Target, a glutathione peroxidase from Pseudomonadota: MNRAPTLALPLAAWLLLAPGGAQAAGFCAGLDSYKVNPIVGGAPIDLCRLDAKAVLLVNTASACGFTPQYEGLEKLNQRYARDGLRIVGLPANDFGAQERGSNQQIAEFCKVNYGVTFTVGEKLTVPIRRDPLYAQLVRISGKAPQWNFHKYLLSADGRVQSFDSNVTPQSRELVQAIEVALKPAAR

Starting binder, a nanobody (VHH): QVQLVESGGGLVQAGGSLRLSCAASGSIASNYLTGWYRQAPGKQRELVATILSSGTTNYADSVKGRFTISRDNAKNTVYLQMNSLKPEDTAVYYCRHIDYRGRYSDDYWGQGTQVTVSS

Here is the predicted structure of the unmutated complex.
């Protein structure tokens, strides 16, 4: 059982199989484009064209009581990246003004304090509720971030699962959801 | 509340070694980060090394292989072992401690200890 409908999909084939067939090729909740500029520099990453099986999207901060979750997120990255998980951290100053630093300060913080190697984007420049990706994730999941380190798991089939800030990277709930999202499609 | 006391600084010849200590007192959270920063005259303060409550350590590229951070939990003391010192390591070294509690964190700094590396 190694052929998935998502591997080589004409739009017509997807329309016959399931809702969101062709749309499962992207992790941008139906947007035309959503580009993340890596905080360490380099080419933008378009979530709509990302080669992954699942994306874990996390709004982050450097001065939050949940900031130690960076360590757990990096452990998830080390464990699951080869299986197709892509973690994307998006720094945001919305909650408690806990991400006041410049992009360079945030990048140094993540690297030197937590050894982060997964993608961290440049700090959001608009309120998170007005960010176009977050608006769609809230619409699809019914859940908006209430604090730093809220997590959305975006599956290749278009499903969006929401996890509150208190759900740690190592929690059974999140780990099981990741493993389900990474499984090959059933035949 | 946490108070930090650094010690172990001083004058040393290039190639020598020093061990800095950062003794913490007061109510320390179970989830925390302790680290060393340094500031040379006329320069910005830079992060040197960190140790997490989990025991994980991380280092700035400029000190990897020469400096080692460690913790003695019984004494609530974090050490920075500095080997193969260079004149460029001359700076005031500051201990920083961050306690993580719920949605918030508390950030503490020591007063600093001078390290001078002579040629």
């Amino acid at each position: 059982m190694n052929r998935a409908p998502t591997l080589a999909l004409p739009l017509a084939a997807w329309l016959l199989l399931a809702p969101g067939g062709a749309q499962a090729a992207g992790f941008c909740a139906g947007l035309d484009s959503y580009k993340v500029n890596p905080i360490v520099g380099g080419a933008p990453i378009d979530l709509c064209r990302l080669d992954a099986k699942a994306v874990l999207l996390v709004n982050t901060a450097s001065a939050c009581g949940f900031t130690p979750q960076y360590e757990g997120l990096e452990k998830l990255n080390q464990r699951y990246a080869r299986d197709g998980l892509r973690i994307v951290g998006l720094p945001a100053n919305d909650f408690g003004a806990q991400e006041r630093g410049s992009n360079q300060q945030i990048a140094e913080f993540c690297k030197v304090n937590y050894g982060v190697t997964f993608t961290v984007g440049e700090k959001l420049t608009v309120p998170i509720r007005r960010d176009p990706l977050y608006a769609q994730l809230v619409r699809i999941s019914g859940k908006a971030p209430q604090w730093n380190f809220h997590k959305y798991l975006l599956s290749a089939d278009g499903r969006v699962q929401s996890f509150d800030s208190n759900v740690t990277p190592q929690s059974r709930e999140l780990v099981q959801a990741i493993e389900v999202a990474l499984k090959p499609a059933a035949r | 509340q946490v108070q930090l006391v650094e010690s172990g600084g001083g004058l040393v010849q290039a190639g020598g070694s020093l061990r800095l200590s950062c003794a913490a007192s007061g109510s320390i959270a179970s989830n925390y980060l302790t680290g060393w920063y340094r500031q040379a005259p006329g320069k910005q303060r830079e992060l040197v090394a960190t140790i997490l409550s989990s025991g994980t350590t991380n280092y700035a590229d400029s000190v990897k292989g020469r400096f080692t951070i460690s913790r003695d939990n019984a004494k609530n003391t974090v050490y920075l072992q500095m080997n193969s010192l260079k004149p460029e390591d001359t700076a005031v070294y500051y201990c920083r401690h961050i306690d993580y509690r719920g949605r918030y964190s508390d950030d503490y700094w020591g007063q600093g200890t001078q390290v001078t590396v002579s040629s």

The site on the target combines helical residues, including Phe66 to Pro68, Glu71, Glu108, Phe109 and Lys111 to Tyr114, with loop residues Ser62 to Gly65, Gln98 and Trp147. At the start, the binder's CDR1, CDR2 and nearby framework lie mainly against the target's Lys111 to Tyr114, Pro68 and Glu71, while CDR3 runs along Ala63 to Pro68 and reaches Gln98 and Trp147. Numbering is sequential along each chain and follows no antibody scheme.

All structures and changes in binding described here come from computation, not from measurement. Each variant carries substitutions in the binder and is compared with the baseline, the best design up to that point.

L33Y, in CDR1, is predicted to be strongly deleterious. Leu33 rests against the target's Asn113 and Tyr114, and with tyrosine in its place the binder has no reliable modelled position on the target. The longer, rigid phenol probably does not fit the space that leucine occupies.

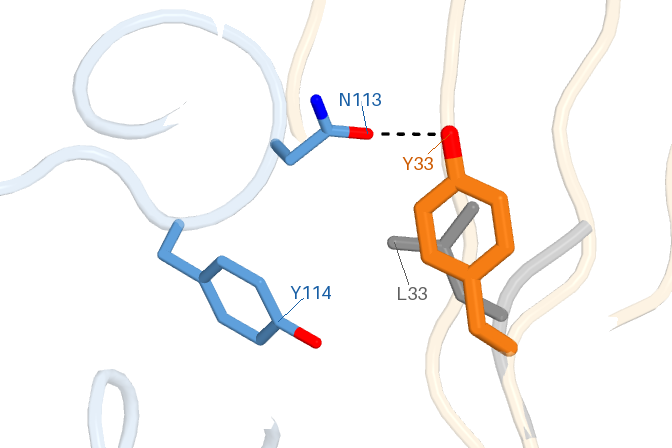
L33Y beside target Asn113 and Tyr114, with the old side chain gray, the new one orange and target residues blue. In every panel, a dashed line is a polar contact in that particular model; the text counts only contacts that most of the models share.

With L52N, in CDR2, predicted binding is greatly reduced. Leu52 lies against the target's Glu71 and Tyr114, whereas the variant yields no trustworthy complex. Asparagine is close to leucine in size but polar, so the likely cost is the loss of a hydrophobic surface against the target's tyrosine ring.

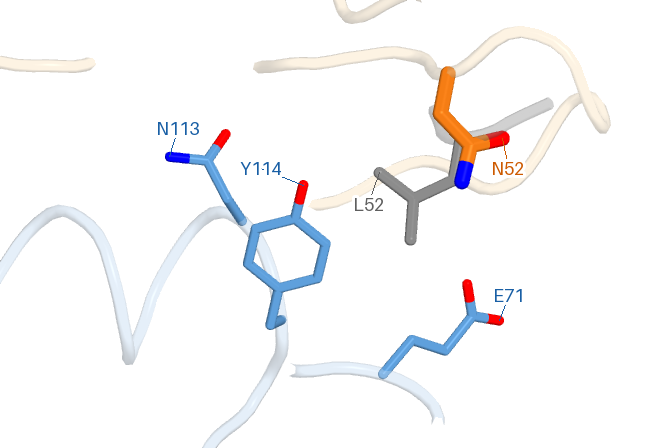
L52N with target Glu71, Asn113 and Tyr114.

R103K, in CDR3, is predicted to be neutral. Arg103 uses its backbone to hydrogen bond with the target's Gly65, Gln98 and Trp147, and it also leans on Phe66 and Trp147. Lysine loses the Phe66 contact but keeps the rest, as expected for bonds that do not involve the binder's side chain. The starting design remains the baseline.

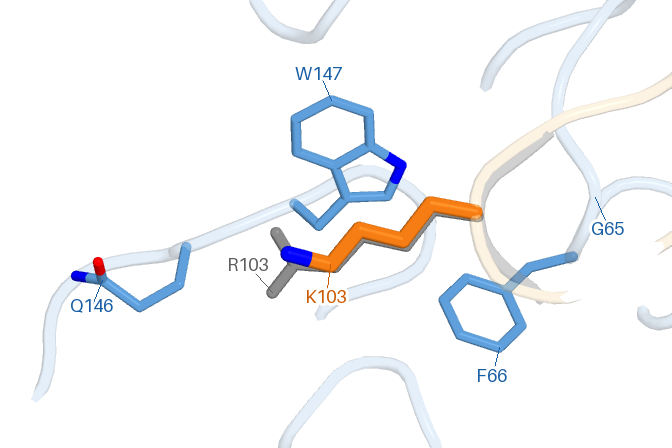
R103K with target Gly65, Phe66, Gln146 and Trp147.

The variant combining T50Y in CDR2 with G102N in CDR3 is predicted to bind far more weakly. Thr50 hydrogen bonds to the backbone of the target's Val112 and sits against Asn113, while Gly102 only grazes the target's Gly65 and Phe66. No dependable binding mode emerges. Tyrosine may crowd the close approach at position 50, or asparagine may disturb a loop shape that glycine allows, and the two effects cannot be separated.

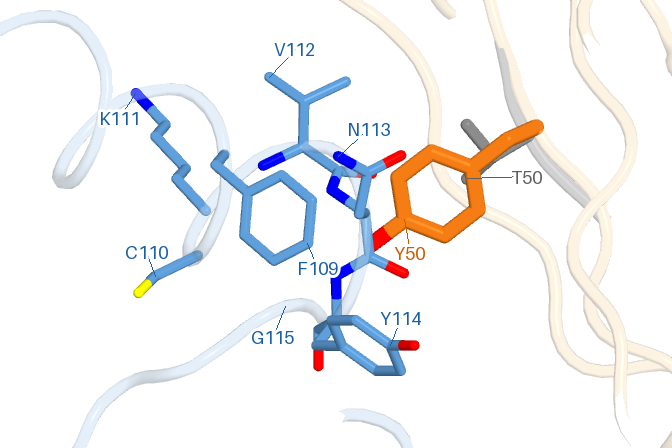
T50Y, with the variant laid onto the earlier design's pose, among target residues Phe109 to Gly115.

Predicted binding is improved by T50S together with Y104K, in CDR3. Ser50 keeps threonine's hydrogen bond to the target's Val112 backbone and adds bonds to the backbone and side chain of Asn113. Removing the methyl group may give the hydroxyl more freedom to meet these partners. Lys104 gives up tyrosine's contact with the target's Trp147 but retains the backbone bond to Gly65. The new bonds make Ser50 a plausible source of the gain, although neither substitution is tested alone. Both enter the baseline.

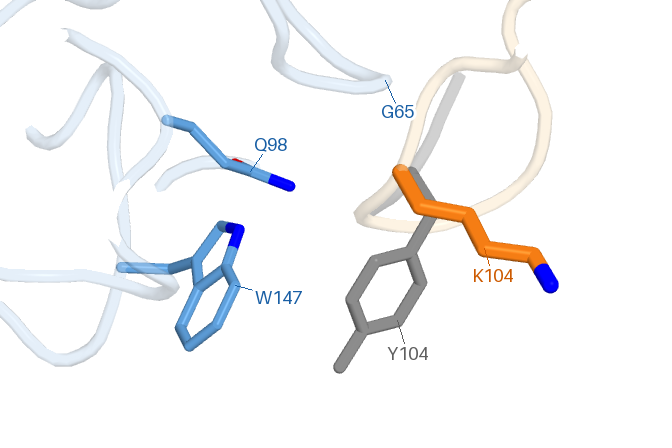
Y104K with target Gly65, Gln98 and Trp147.

Pairing Y100I with R103K, both in CDR3, is predicted to diminish binding sharply. In the baseline, Tyr100 covers the target's Cys64, Gly65, Thr67 and Pro68 and hydrogen bonds to Tyr114, while Arg103 still meets Gly65, Gln98 and Trp147. The variant cannot be placed on the target with confidence. Because R103K alone is predicted to be neutral on the earlier baseline, suspicion falls on Y100I, which replaces a flat ring with a shorter, branched side chain.

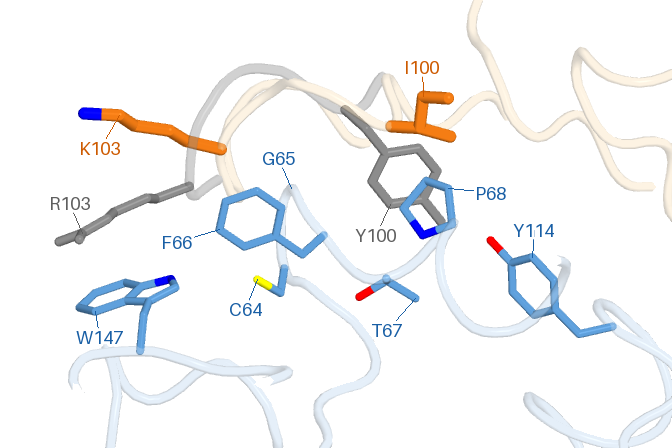
Y100I and R103K, with the variant laid onto the earlier design's pose, beside target Cys64 to Pro68, Tyr114 and Trp147.

Y100S with S105G, also in CDR3, is predicted to be highly deleterious. Serine is too small to cover the surface that Tyr100 spans, and glycine lacks the hydroxyl with which Ser105 bonds to the backbone of the target's Ala63. The model finds no convincing arrangement for the complex, and either loss could be responsible.

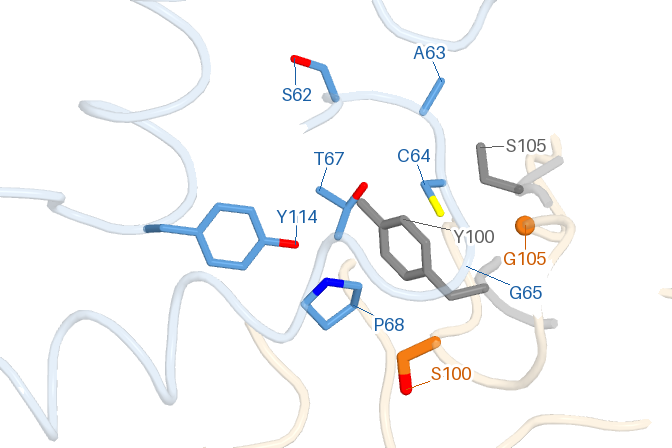
Y100S and S105G with target Ser62 to Gly65, Thr67, Pro68 and Tyr114.

For L52I combined with G102Y, predicted binding is reduced. Ile52 still meets the target's Glu71 and Tyr114, and Tyr102 makes firmer contact with Phe66 than glycine does. The losses appear elsewhere: the binder's Ser50 no longer bonds to the target's Asn113 backbone, its Asn58 no longer rests against Asn113, and its Tyr100 drops the bond to Tyr114. Either substitution might shift the binder enough to loosen these contacts.

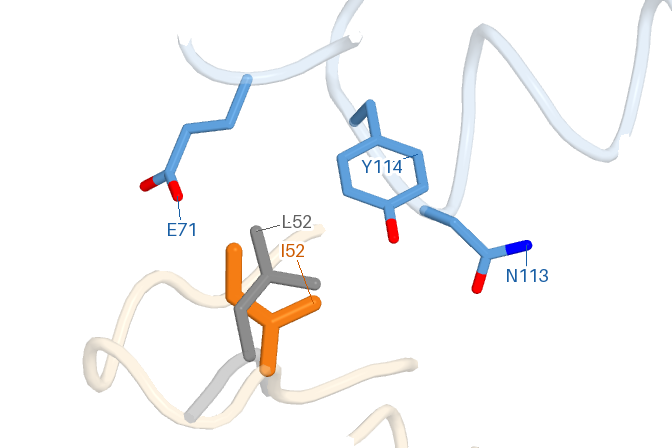
L52I with target Glu71, Asn113 and Tyr114.

Y59R, in CDR2, is predicted to boost binding. Tyrosine and arginine alike only brush the target's Val112, so the contacts do not explain the gain. Arg59 joins Ser50 and Lys104 in the baseline.

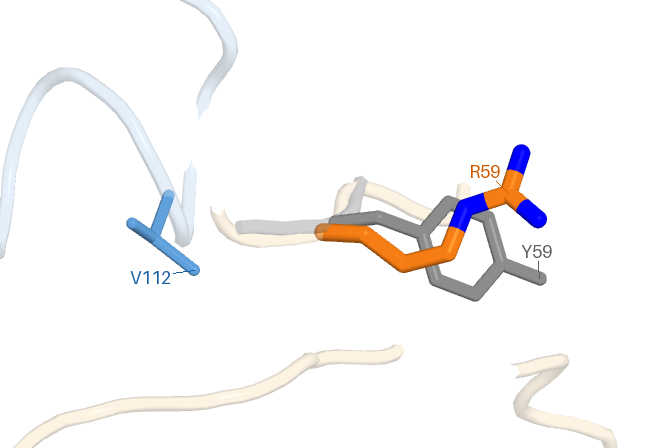
Y59R with target Val112.

S50T plus L52F gives a variant that is predicted to bind much more weakly. Ser50 bonds to the target's Val112 and Asn113, Leu52 lies on Glu71 and Tyr114, and the variant has no credible modelled complex. Threonine at position 50 is compatible with a well-defined interface in the starting design, so the bulky phenylalanine is the likelier cause, though it is not isolated here.

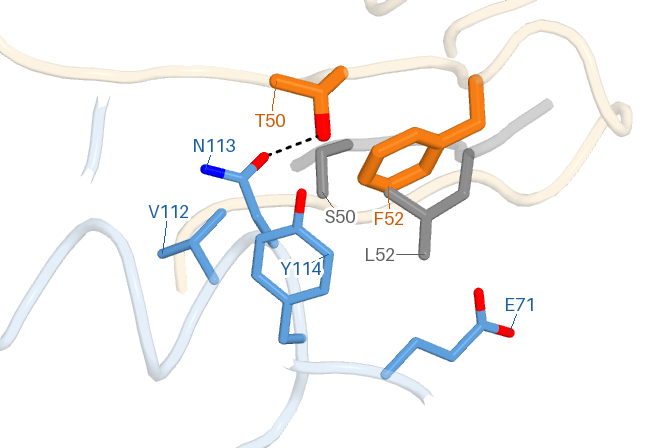
L52F and S50T with target Glu71, Val112, Asn113 and Tyr114.

Y100K on its own greatly reduces predicted binding. Tyr100 still covers the target's Cys64, Gly65, Thr67 and Pro68, although its bond to Tyr114 is absent from the current baseline. With lysine, the placement of the binder becomes uncertain. A flexible, charged chain seems a poor replacement for a ring on this uncharged patch, consistent with the isoleucine and serine variants.

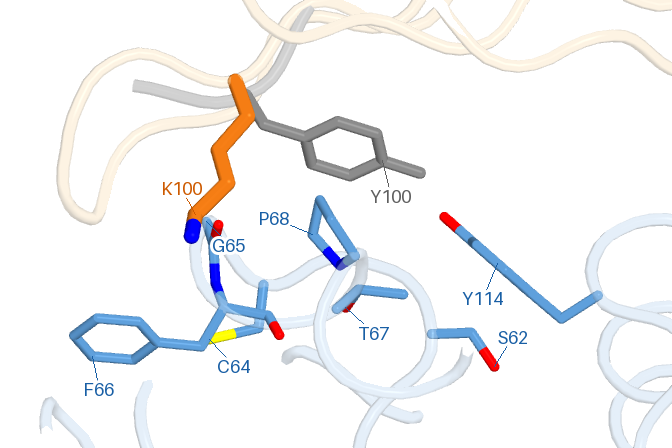
Y100K, with the variant laid onto the earlier design's pose, beside target Ser62, Cys64 to Pro68 and Tyr114.

The CDR3 substitution I98V is predicted to be deleterious. The binder's Ile98 makes only glancing contact with the target's Phe109, and valine, shorter by one carbon, makes no consistent contact with the target. The binder's Tyr100 also loses its contact with target Thr67. This suggests that isoleucine helps to position the loop, despite its small direct share of the interface.

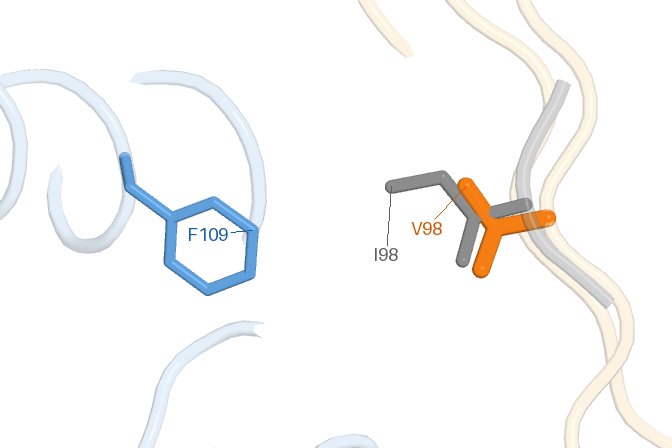
I98V with target Phe109.

With Y100F, the binder is predicted to bind more tightly. Phe100 stays on the target's Gly65, Thr67 and Pro68, though it no longer reaches Cys64. Elsewhere, the binder's Ser105 gains close contact with target Ala63, and its Asn58 stops resting against Asn113. The ring appears to be what matters at position 100, and dropping a hydroxyl that has no steady partner may lower the cost of burying it. Phe100 is carried into the baseline.

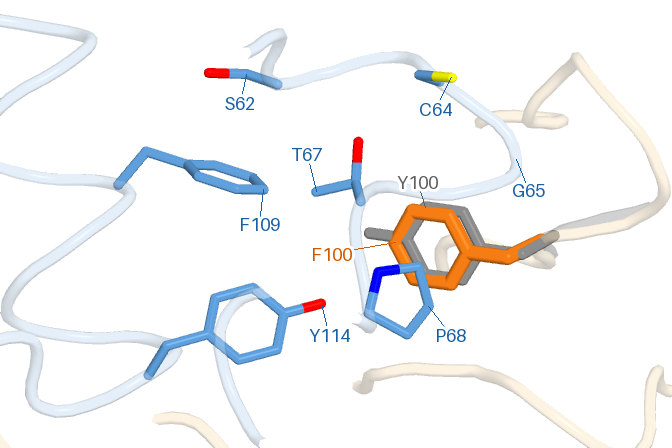
Y100F with target Ser62, Cys64, Gly65, Thr67, Pro68, Phe109 and Tyr114.

R103Q leaves predicted binding essentially unchanged. Like arginine, glutamine lies against the target's Phe66 and Trp147 and bonds through its backbone to Gln98. It also forms a backbone bond to Gly65 that the current baseline lacks at this position. The positive charge appears dispensable, and the baseline keeps Arg103.

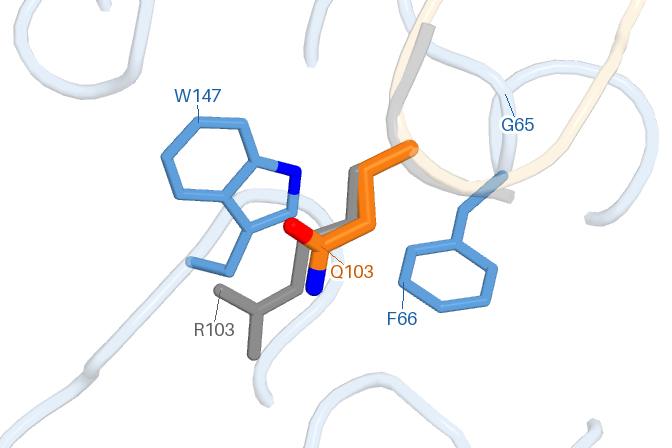
R103Q with target Gly65, Phe66 and Trp147.

Together, S50M and T56H in CDR2 are predicted to diminish binding severely. Methionine lacks the hydroxyl that links Ser50 to the target's Val112 and Asn113, and histidine puts a larger ring where Thr56 hydrogen bonds to the target's Glu71. No well-defined complex results, and this variant does not show how much each substitution contributes.

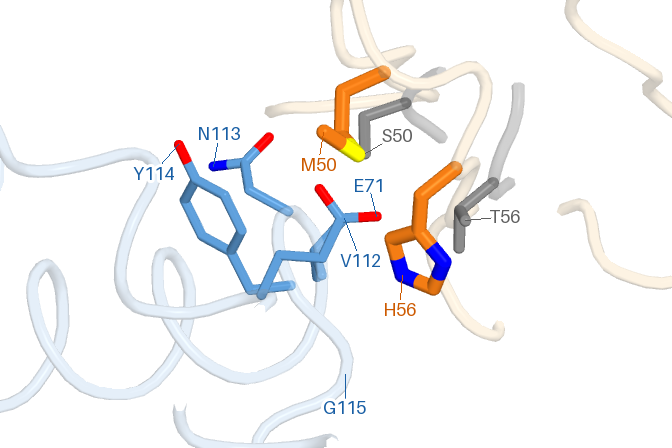
S50M and T56H with target Glu71 and Val112 to Gly115.

S105W is predicted to be strongly deleterious. Trp105 still contacts the target's Ala63 and bonds to its backbone, but the binder's Phe100 loses target Thr67, and its Lys104 loses the backbone bond to Gly65. The binder's Asn58 regains contact with target Asn113, while its framework Glu46 comes close to the target's Glu108, bringing like charges together. The large indole probably displaces CDR3 and shifts the binder as a whole.

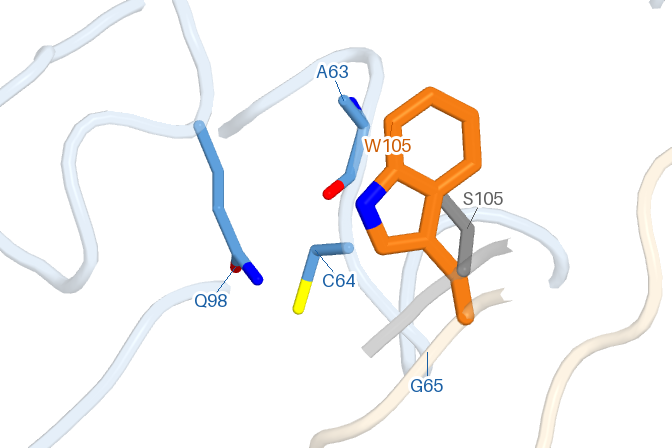
S105W with target Ala63, Cys64, Gly65 and Gln98.

Predicted binding is greatly reduced by S50M alone. Met50 fits against the target's Val112 and Asn113 but makes none of serine's hydrogen bonds. The binder's framework Leu47 also loses its backbone bond and close contact with target Glu108, and its Ser105 no longer sits snugly against Ala63. Nonpolar bulk seems unable to replace a small hydroxyl here, and this substitution could by itself account for the outcome with T56H.

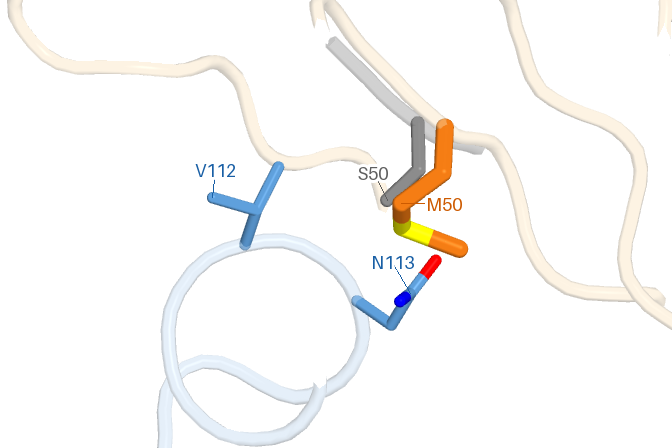
S50M with target Val112 and Asn113.

R103P is predicted to be neutral. Proline gives up arginine's contacts with the target's Phe66 and Trp147, yet its backbone still bonds to Gln98 and now also to Gly65. The binder's Lys104 loses its own bond to Gly65 but gains contact with target Gln98, and its Ser105 adds a backbone bond to Ala63. Further away, the binder's Ser50 loses its bond to target Val112. These changes appear to balance, supporting the view that position 103 works mostly through its backbone. The baseline is retained.

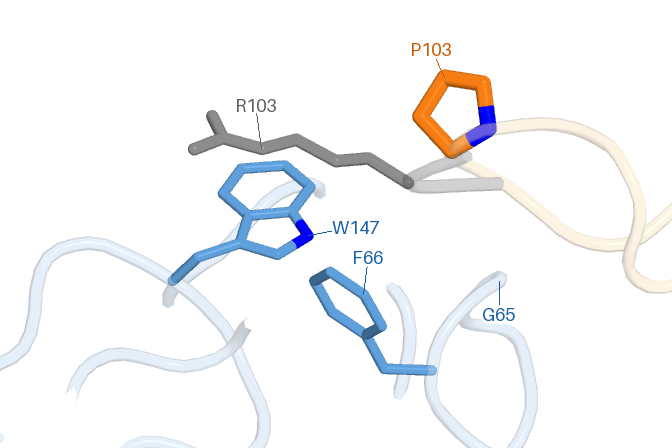
R103P with target Gly65, Phe66 and Trp147.

The best design overall carries T50S, Y59R, Y100F and Y104K. It has a confidently modelled interface and is predicted to bind far more tightly than the starting nanobody.

Final binder: QVQLVESGGGLVQAGGSLRLSCAASGSIASNYLTGWYRQAPGKQRELVASILSSGTTNRADSVKGRFTISRDNAKNTVYLQMNSLKPEDTAVYYCRHIDFRGRKSDDYWGQGTQVTVSS

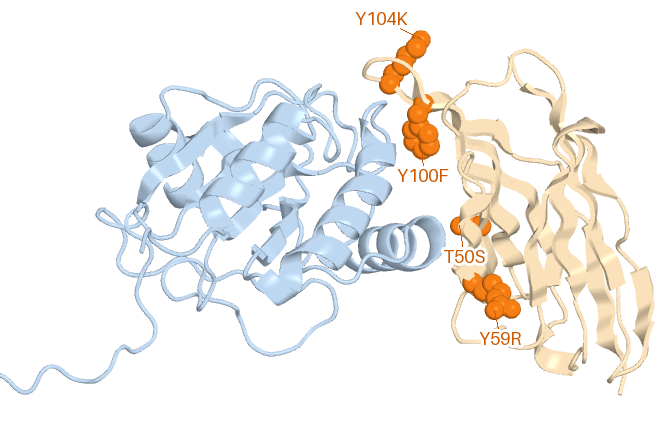
The whole final complex, with the target pale blue, the binder pale orange and the side chains that differ from the start shown as orange spheres.

Around the target's Val112 to Tyr114, the predictions favor a close fit from modest side chains: a small hydroxyl at binder position 50, with serine in the best design, and leucines at 33 and 52. The binder's Ser54 and Thr56 bond to target Glu71, its Asn58 to the Asn113 backbone and its Leu47 backbone to Glu108, while its Asp61 forms a salt bridge with Lys111. These supporting contacts are not tested individually.

Along the target's Ala63 to Pro68, the predictions favor an aromatic ring at binder position 100, preferably phenylalanine, with isoleucine at 98 and a small serine at 105. The backbone of binder residues 103 and 104 supplies bonds to target Gln98 and Gly65, and position 103 accepts arginine, lysine, glutamine or proline. Arginine is favored over tyrosine at 59 for reasons the contacts leave open. The predictions argue against large side chains at 33, 50 and 105, a polar residue or probably a bulky ring at 52, a shorter side chain at 98, and loss of the ring at 100.